# Shaping a minibinder against a PEP-CTERM protein

The target is a bacterial PEP-CTERM sorting domain-containing protein. The site in question is a short stretch of strands bordered by loops, rich in glycine, proline and nonpolar side chains.

Target sequence: MKTKMRFLRLALFAWLTLCLPAGSWAAITVYFSPQDPVVPVGETFTVDLLADMPTDTVLGWGLDVSFDPSVLSLVEPPAIGPLWTPAPFTMDGDGLAGLAFPLPITGNNILLATLKFEALDPGLSDLLAGATLGDLTEGFPLATGGFAQVNYTAGSVNAVPVPGALLLFGSGLAGLLGLRKRSRK

Starting 65-residue minibinder: DEGTIFFILSQFAESEEEQEEYEKNVRKYVKKHGPSVDPEKVYQEFMEAYENGDYKEYAKNLGKQ

Modelled complex:
């Protein structure tokens, strides 16, 4: 019983690794900065979507970003990084894309986009970037042709009750009873 | 290759019909030119056409090159 379960998990893991390039060449890594911020509810804040491309040179990129809409809301359309020509149209409305013009782009800590959020309610939202398998409008097209191998590192946002809301709640309770506390002065 | 060139052109399609037209034209271009296709060259030509306001004409005529 347990041996079959381990073989099944190993087979699934081996199958997933077969979908990756066999070489040891550095993949593009896409990530969020800050990766795991803690933000008060009601605050607007930004998270950068970045890429490390130490060996690959790309003609552009196209990605989807997902988050929990009950916890976070985008305040405005994502701002494409200054190195890129923004794609003028997105068919699905939630995609992000940029084009490397006039020259292909490589390097580390490359800003793809800045996402401006508002924290709506307390909770933990994942931040996920990805490309749909088989969607040729997404991914990192290489200057040499084909698409780069990409590792996506998840982020998160922990939306917490506002300290001012805690103060307002405490002062409201203090207001109901708290003439005693303030009057002690 | 076909996917790389289509990626670029697809970012400038205003409709699904236009995207399908660009895909068809890219396939014709790649089939005709085979191993001589240079995605970076096509990219540069397309982006120059985009800056000049001619990119729809370029994308429509790509299959005839």
């Amino acid at each position: 019983m347990k041996t079959k379960m381990r073989f099944l998990r190993l087979a699934l893991f081996a199958w997933l690794t077969l979908c990756l390039p066999a070489g040891s060449w550095a993949a593009i890594t896409v990530y969020f900065s800050p990766q795991d911020p803690v933000v008060p509810v009601g605050e607007t804040f930004t998270v950068d979507l970045l890429a490390d491309m130490p060996t690959d040179t790309v003609l552009g990129w196209g990605l989807d970003v997902s988050f929990d809409p009950s916890v976070l809301s985008l305040v405005e359309p994502p701002a494409i990084g200054p190195l890129w020509t923004p794609a003028p149209f997105t068919m699905d409305g939630d995609g992000l894309a940029g084009l490397a013009f006039p020259l292909p782009i490589t390097g580390n800590n490359i800003l793809l986009a800045t996402l401006k959020f508002e924290a709506l309610d307390p909770g933990l939202s994942d931040l996920l970037a990805g490309a749909t398998l088989g969607d040729l409008t997404e991914g990192f097209p290489l200057a040499t042709g084909g698409f780069a191998q990409v590792n996506y590192t998840a982020g998160s946002v922990n939306a917490v009750p506002v300290p001012g809301a805690l103060l307002l709640f405490g002062s409201g309770l203090a207001g109901l009873l708290g003439l005693r506390k303030r009057s002690r002065k | 290759d076909e996917g790389t060139i289509f990626f670029i052109l697809s970012q400038f399609a205003e409709s699904e019909e236009e995207q399908e037209e660009y895909e068809k034209n890219v396939r014709k271009y790649v089939k005709k030119h085979g191993p001589s296709v240079d995605p970076e060259k096509v990219y540069q030509e397309f982006m120059e056409a985009y800056e000049n306001g001619d990119y729809k004409e370029y994308a429509k005529n790509l299959g005839k090159q």

All structures and binding outcomes here are computed, not measured. The binder meets the target mainly through helices 1 and 3. Each variant is built from and compared with the working design, the best one so far.

## 1. D1T/Q11M/F12E

How would D1T/Q11M/F12E change the interaction with the target? It is predicted to weaken it greatly.

In helix 1, Q11 touches target A87 and L99 and hydrogen-bonds to the backbone of T137, while F12 rests against P88 and L99. The terminal D1 only grazes the target. The variant has no reliable pose. Methionine cannot make glutamine's hydrogen bond, and glutamate brings charge to a nonpolar patch, so either could be responsible.

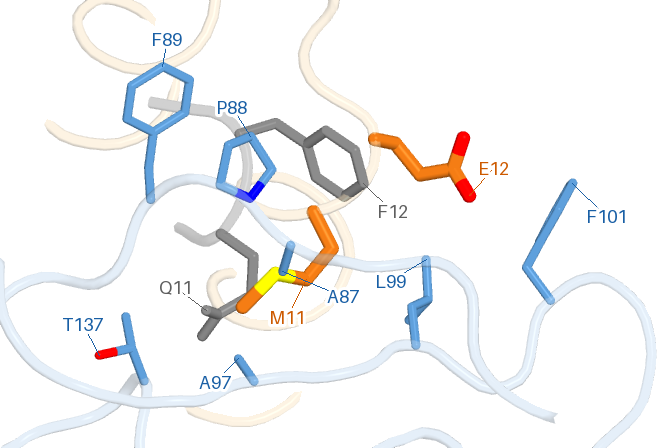
Q11M/F12E near target A87, P88, L99 and T137, with old side chains gray, new ones orange and target residues blue. Each close-up shows one of several predicted models, with close polar atoms joined by dashes; the discussion ignores those that don't recur across predictions.

## 2. Q11R/M47P

Would Q11R/M47P leave the binder holding the target any differently? Yes, far more weakly in the prediction.

M47, in helix 3, lies against target L99 and F101. Proline there could disrupt the helix, while arginine may be too long for Q11's place beside target T137. No dependable pose emerges to separate these possibilities.

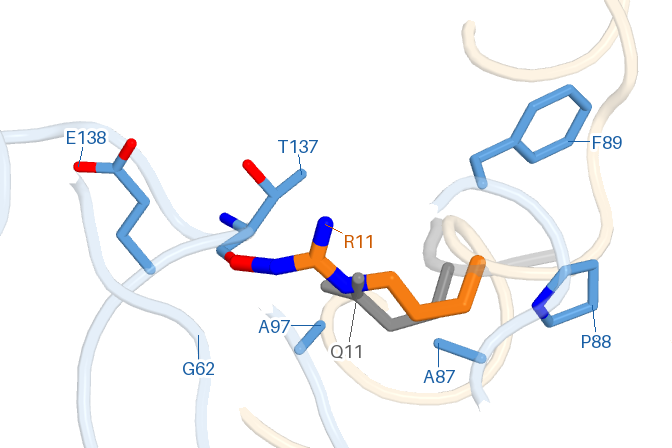
Q11R with target A87, F89, T137 and E138.

## 3. F7Y/Q11E/A13K

Does the F7Y/Q11E/A13K variant show enhanced affinity? No, its predicted affinity is sharply diminished.

F7, in helix 1, nestles among target G60, W61, G62, L136, T137, E138, P141 and F147, where an added hydroxyl may not fit. Glutamate at 11 lacks the amide that can donate a hydrogen bond to a backbone carbonyl. Loop residue A13 only brushes target F89 and M91. The variant's placement is uncertain, so these explanations are inferences.

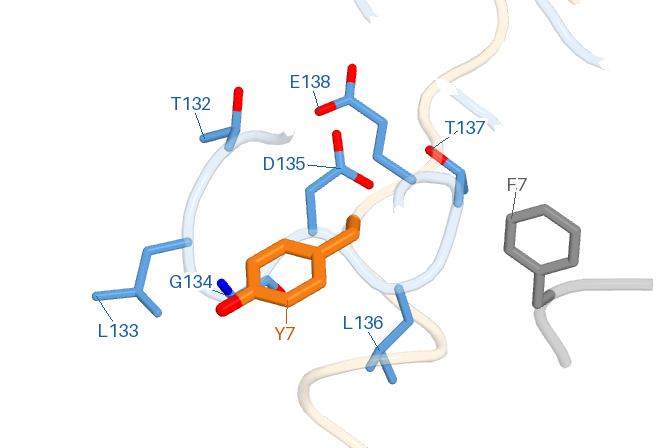
F7Y, with the variant laid onto the earlier design's pose, near target L136, T137 and E138.

## 4. E40V/Q44Y

Does E40V/Q44Y help or hurt? Neither, by the prediction.

Both positions lie in helix 3. Valine at 40 trades target P104 for A143. Tyrosine at 44 keeps glutamine's hydrogen bond to the target P102 backbone and spreads along F101 through P104. More contact, then, need not mean a better design.

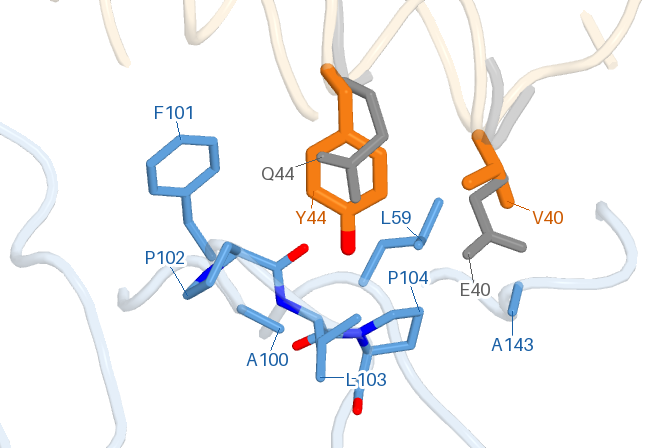
E40V/Q44Y with target F101, P102, L103, P104 and A143.

## 5. T4N/F7Y

Is T4N/F7Y a gain-of-affinity change? No, it reduces predicted affinity.

T4, in helix 1, touches target P141 and hydrogen-bonds to the G146 backbone. Asparagine is more polar and may suit the proline less well, while tyrosine again alters the closely surrounded ring at 7. The pose becomes unreliable, this time with Q11 unchanged.

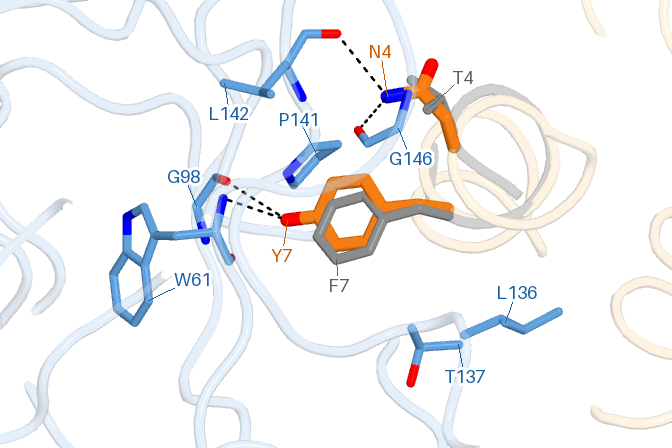
T4N/F7Y with target W61, T137, P141 and G146.

## 6. P39Y/M47Q

How would P39Y/M47Q change the interaction? It likely wouldn't change the predicted strength.

In helix 3, P39's faint touch on target G145 disappears with tyrosine. Glutamine at 47 keeps target F101 and swaps L99 for P102. Elsewhere, binder T4, Y43 and Q44 each lose a hydrogen bond to the target backbone, while T4 settles against target G145 and G146 and binder Y50 reaches T85. The gains and losses may cancel.

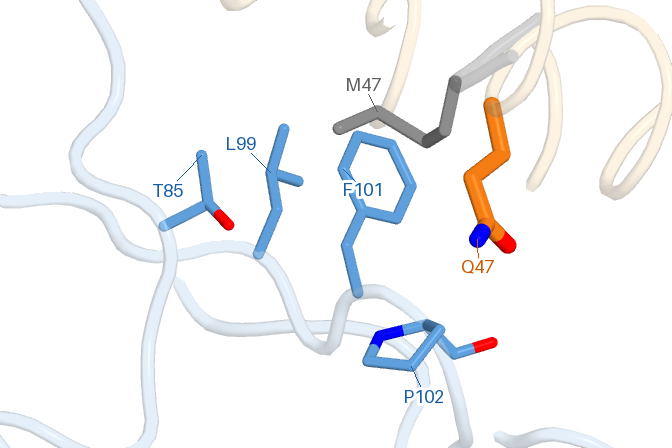
M47Q with target T85, L99, F101 and P102.

## 7. T4V/Y43S/Q44T

Would T4V/Y43S/Q44T leave the binder holding the target any differently? Yes, it is predicted to bind far more strongly, and it becomes the working design.

Valine replaces threonine's hydroxyl with a methyl group, giving up the hydrogen bond to target G146 but fitting against P141, G145, G146 and F147. In helix 3, serine at 43 keeps target L59 but loses tyrosine's contact with A100 and its hydrogen bonds to the A100 and F101 backbone. Threonine at 44 loses the bond to P102 and only skims that loop. Binder E40 now reaches target L59, and E48 reaches F101.

Nonpolar packing at 4 and less bulk in helix 3 may let the binder seat better, though no replacement can be credited alone.

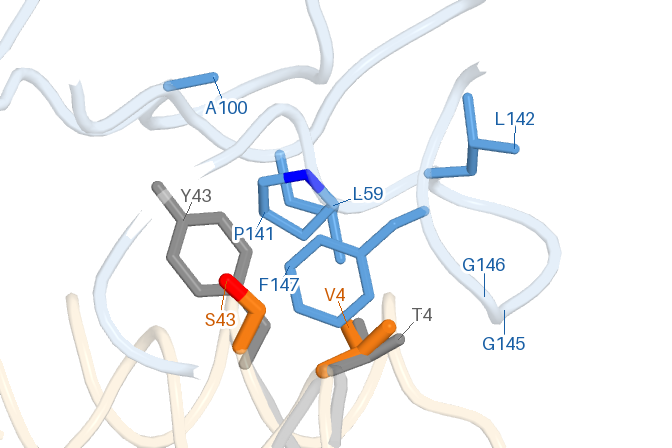
T4V/Y43S with target L59, A100, P141, G145, G146 and F147.

## 8. F6M/F7L

Does the F6M/F7L variant show enhanced affinity? No, the computed affinity is greatly diminished.

In helix 1, F6 leans on target L136, and F7 sits between the G60–G62 strand and the loop carrying P141. Both replacements stay hydrophobic, yet no trustworthy pose remains. Glycines leave backbone exposed, and a flat ring probably covers it better than a branched leucine, although losing F6 may also matter.

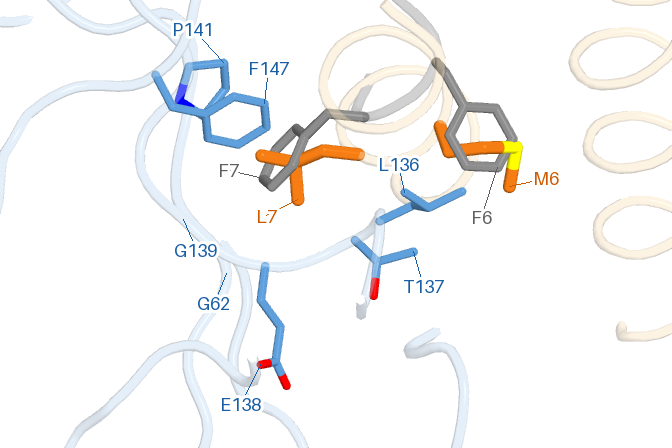
F6M/F7L with target G62, L136, T137, P141 and F147.

## 9. Q11F/E40A

Does Q11F/E40A help or hurt? It hurts predicted binding badly.

Phenylalanine at 11 keeps target A87 and L99 and adds A97 and G98, but loses the hydrogen bond to T137. Alanine at 40 exchanges target L59 and P104 for A143. A similar shift was tolerated in the earlier E40V/Q44Y variant, which points tentatively to position 11.

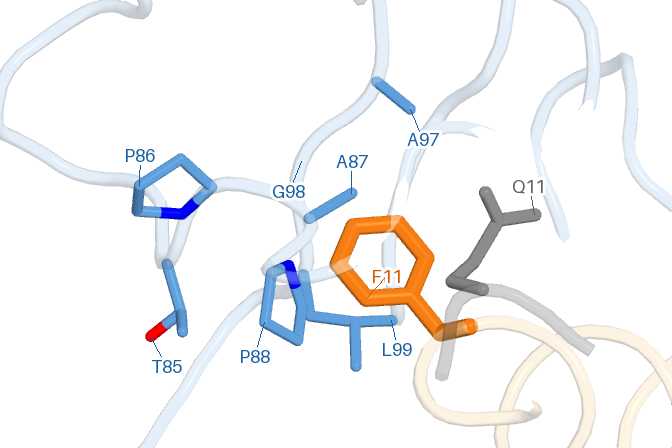
Q11F with target A87, A97, G98 and L99.

## 10. S10A/R27K

Is S10A/R27K a gain-of-affinity change? Yes, predicted affinity improves, and both replacements join the working design.

Position 10, in helix 1, only grazes target T137 as either serine or alanine. Position 27, in helix 2, has no lasting target contact before or after. The contacts do not explain the gain. Alanine favors helices more than serine does, so it may steady the helix carrying F7 and Q11.

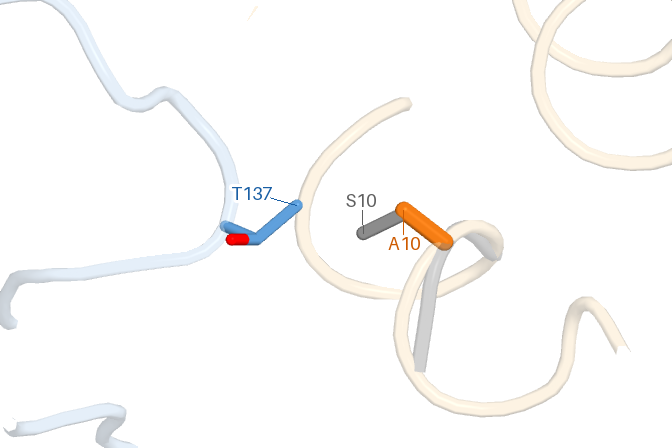
S10A beside target T137.

## 11. F7Y/Q11F/E16S

How would F7Y/Q11F/E16S change the interaction? It is expected to weaken it severely.

The variant cannot be placed with confidence. It adds a hydroxyl to the enclosed ring at 7, removes the amide that bonds to target T137, and shortens E16, the helix 2 residue touching target M91. F7Y and Q11F have each appeared in weaker variants, so E16S cannot be judged here.

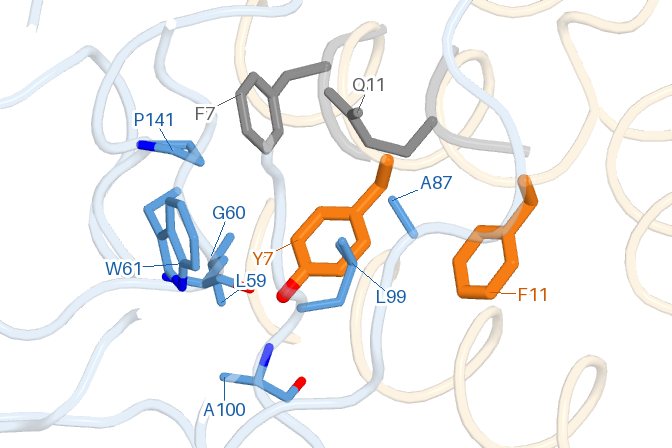
F7Y/Q11F, with the variant laid onto the earlier design's pose, near target G60, W61, A87, L99 and P141.

## 12. P35D/S36E

Would P35D/S36E leave the binder holding the target any differently? No, essentially no differently in the model.

Neither loop position makes a persistent target contact before or after. The added negative charges probably face solvent.

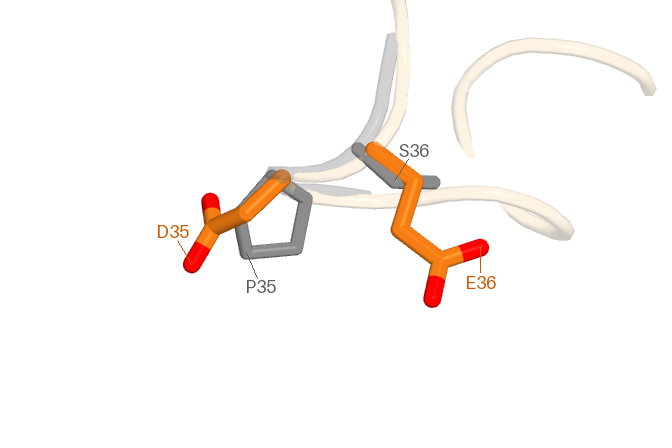
P35D/S36E, with no target residue close enough to draw.

## 13. E51Q/K60R

Does the E51Q/K60R variant show enhanced affinity? No, predicted affinity is comparable.

Glutamine at 51, in helix 3, lies against target F101 just as glutamate does, suggesting that this contact does not need the charge. Binder position 60, in helix 4, stays clear of the target with either basic side chain.

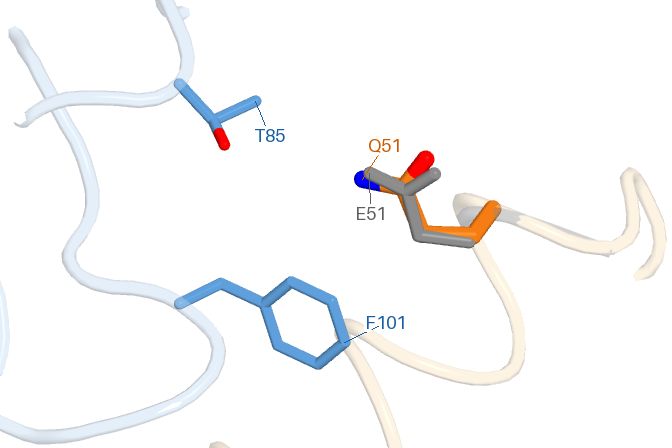
E51Q with target T85 and F101.

## 14. Q19A/V26S

Does Q19A/V26S help or hurt? It hurts, according to the prediction.

Both lie in helix 2. Alanine removes Q19's light touch on target M91 and T137, and position 26 has no regular target contact either way. So small a contact change hardly explains the loss. Serine in place of a nonpolar valine might loosen the binder's own fold.

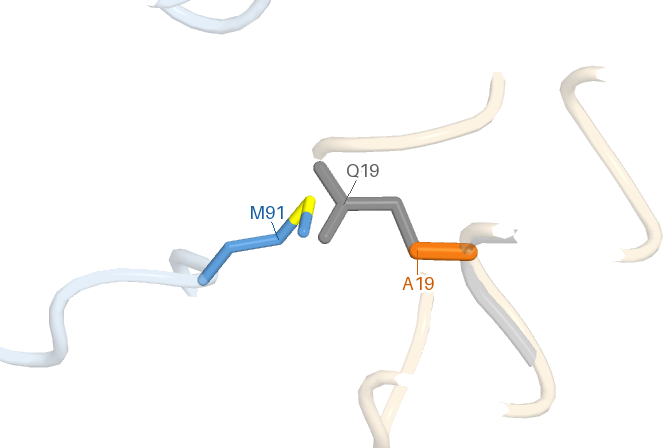
Q19A near target M91, with the old binder laid onto the new pose.

## 15. Q11H/E14W/M47T

Is Q11H/E14W/M47T a gain-of-affinity change? No, it reduces predicted affinity substantially.

Histidine at 11 keeps a hydrogen bond to target T137 and gains a backbone-to-backbone bond with F89, but leaves L99 for A87, A97 and T137. Tryptophan at loop position 14 only brushes target F89, where glutamate makes firmer contact. Threonine at 47 keeps target F101 and adds P102 but loses T85 and L99.

Binder F12 and F46 gain target F101 while E48 and E51 lose it, suggesting a shifted fit. Keeping the T137 bond is not enough here, and the lost packing around target L99 may matter.

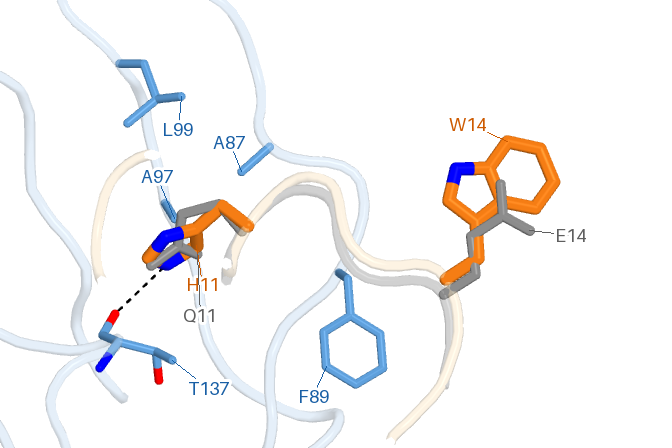
Q11H/E14W with target A87, F89, A97, L99 and T137.

## What this target wants

The best design carries T4V/S10A/R27K/Y43S/Q44T. It has a confidently modelled interface and is predicted to bind far better than the start.

Final sequence: DEGVIFFILAQFAESEEEQEEYEKNVKKYVKKHGPSVDPEKVSTEFMEAYENGDYKEYAKNLGKQ

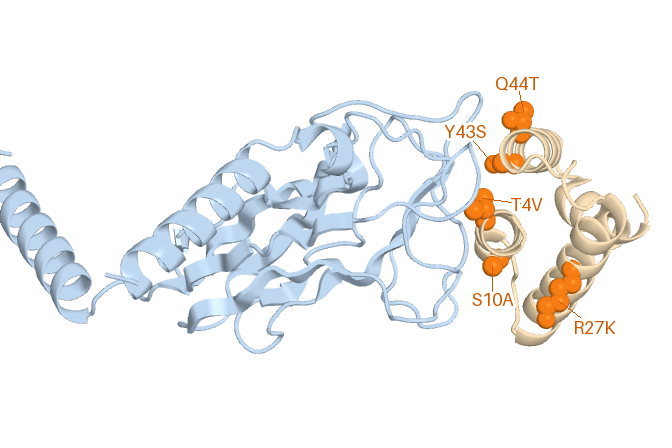
The final complex, with the target pale blue, the binder pale orange and side chains that differ from the start as orange spheres.

The predictions favor an interface built around helix 1: a small nonpolar valine at 4 against target P141 and G145–F147, phenylalanine at 7 over G60–G62, and glutamine at 11 touching L99 while bonding to the T137 backbone. Phenylalanines at 6 and 12 cover target L136 and P88/L99. Every variant altering 7 or 11 fares worse, though always with other replacements present.

In helix 3, the predictions favor small residues at 43 and 44, gained together with V4, and retain M47 across target T85, L99 and F101. Alanine at 10 and lysine at 27 are favored as a pair, while positions 35, 36, 51 and 60 tolerate the polar changes tried.

They argue against a hydroxyl or a lost ring at 7, replacing Q11, charge at 12, proline within helix 3, and trimming Q19 and V26 together. Overall, they favor close nonpolar fit over simply adding contacts or hydrogen bonds.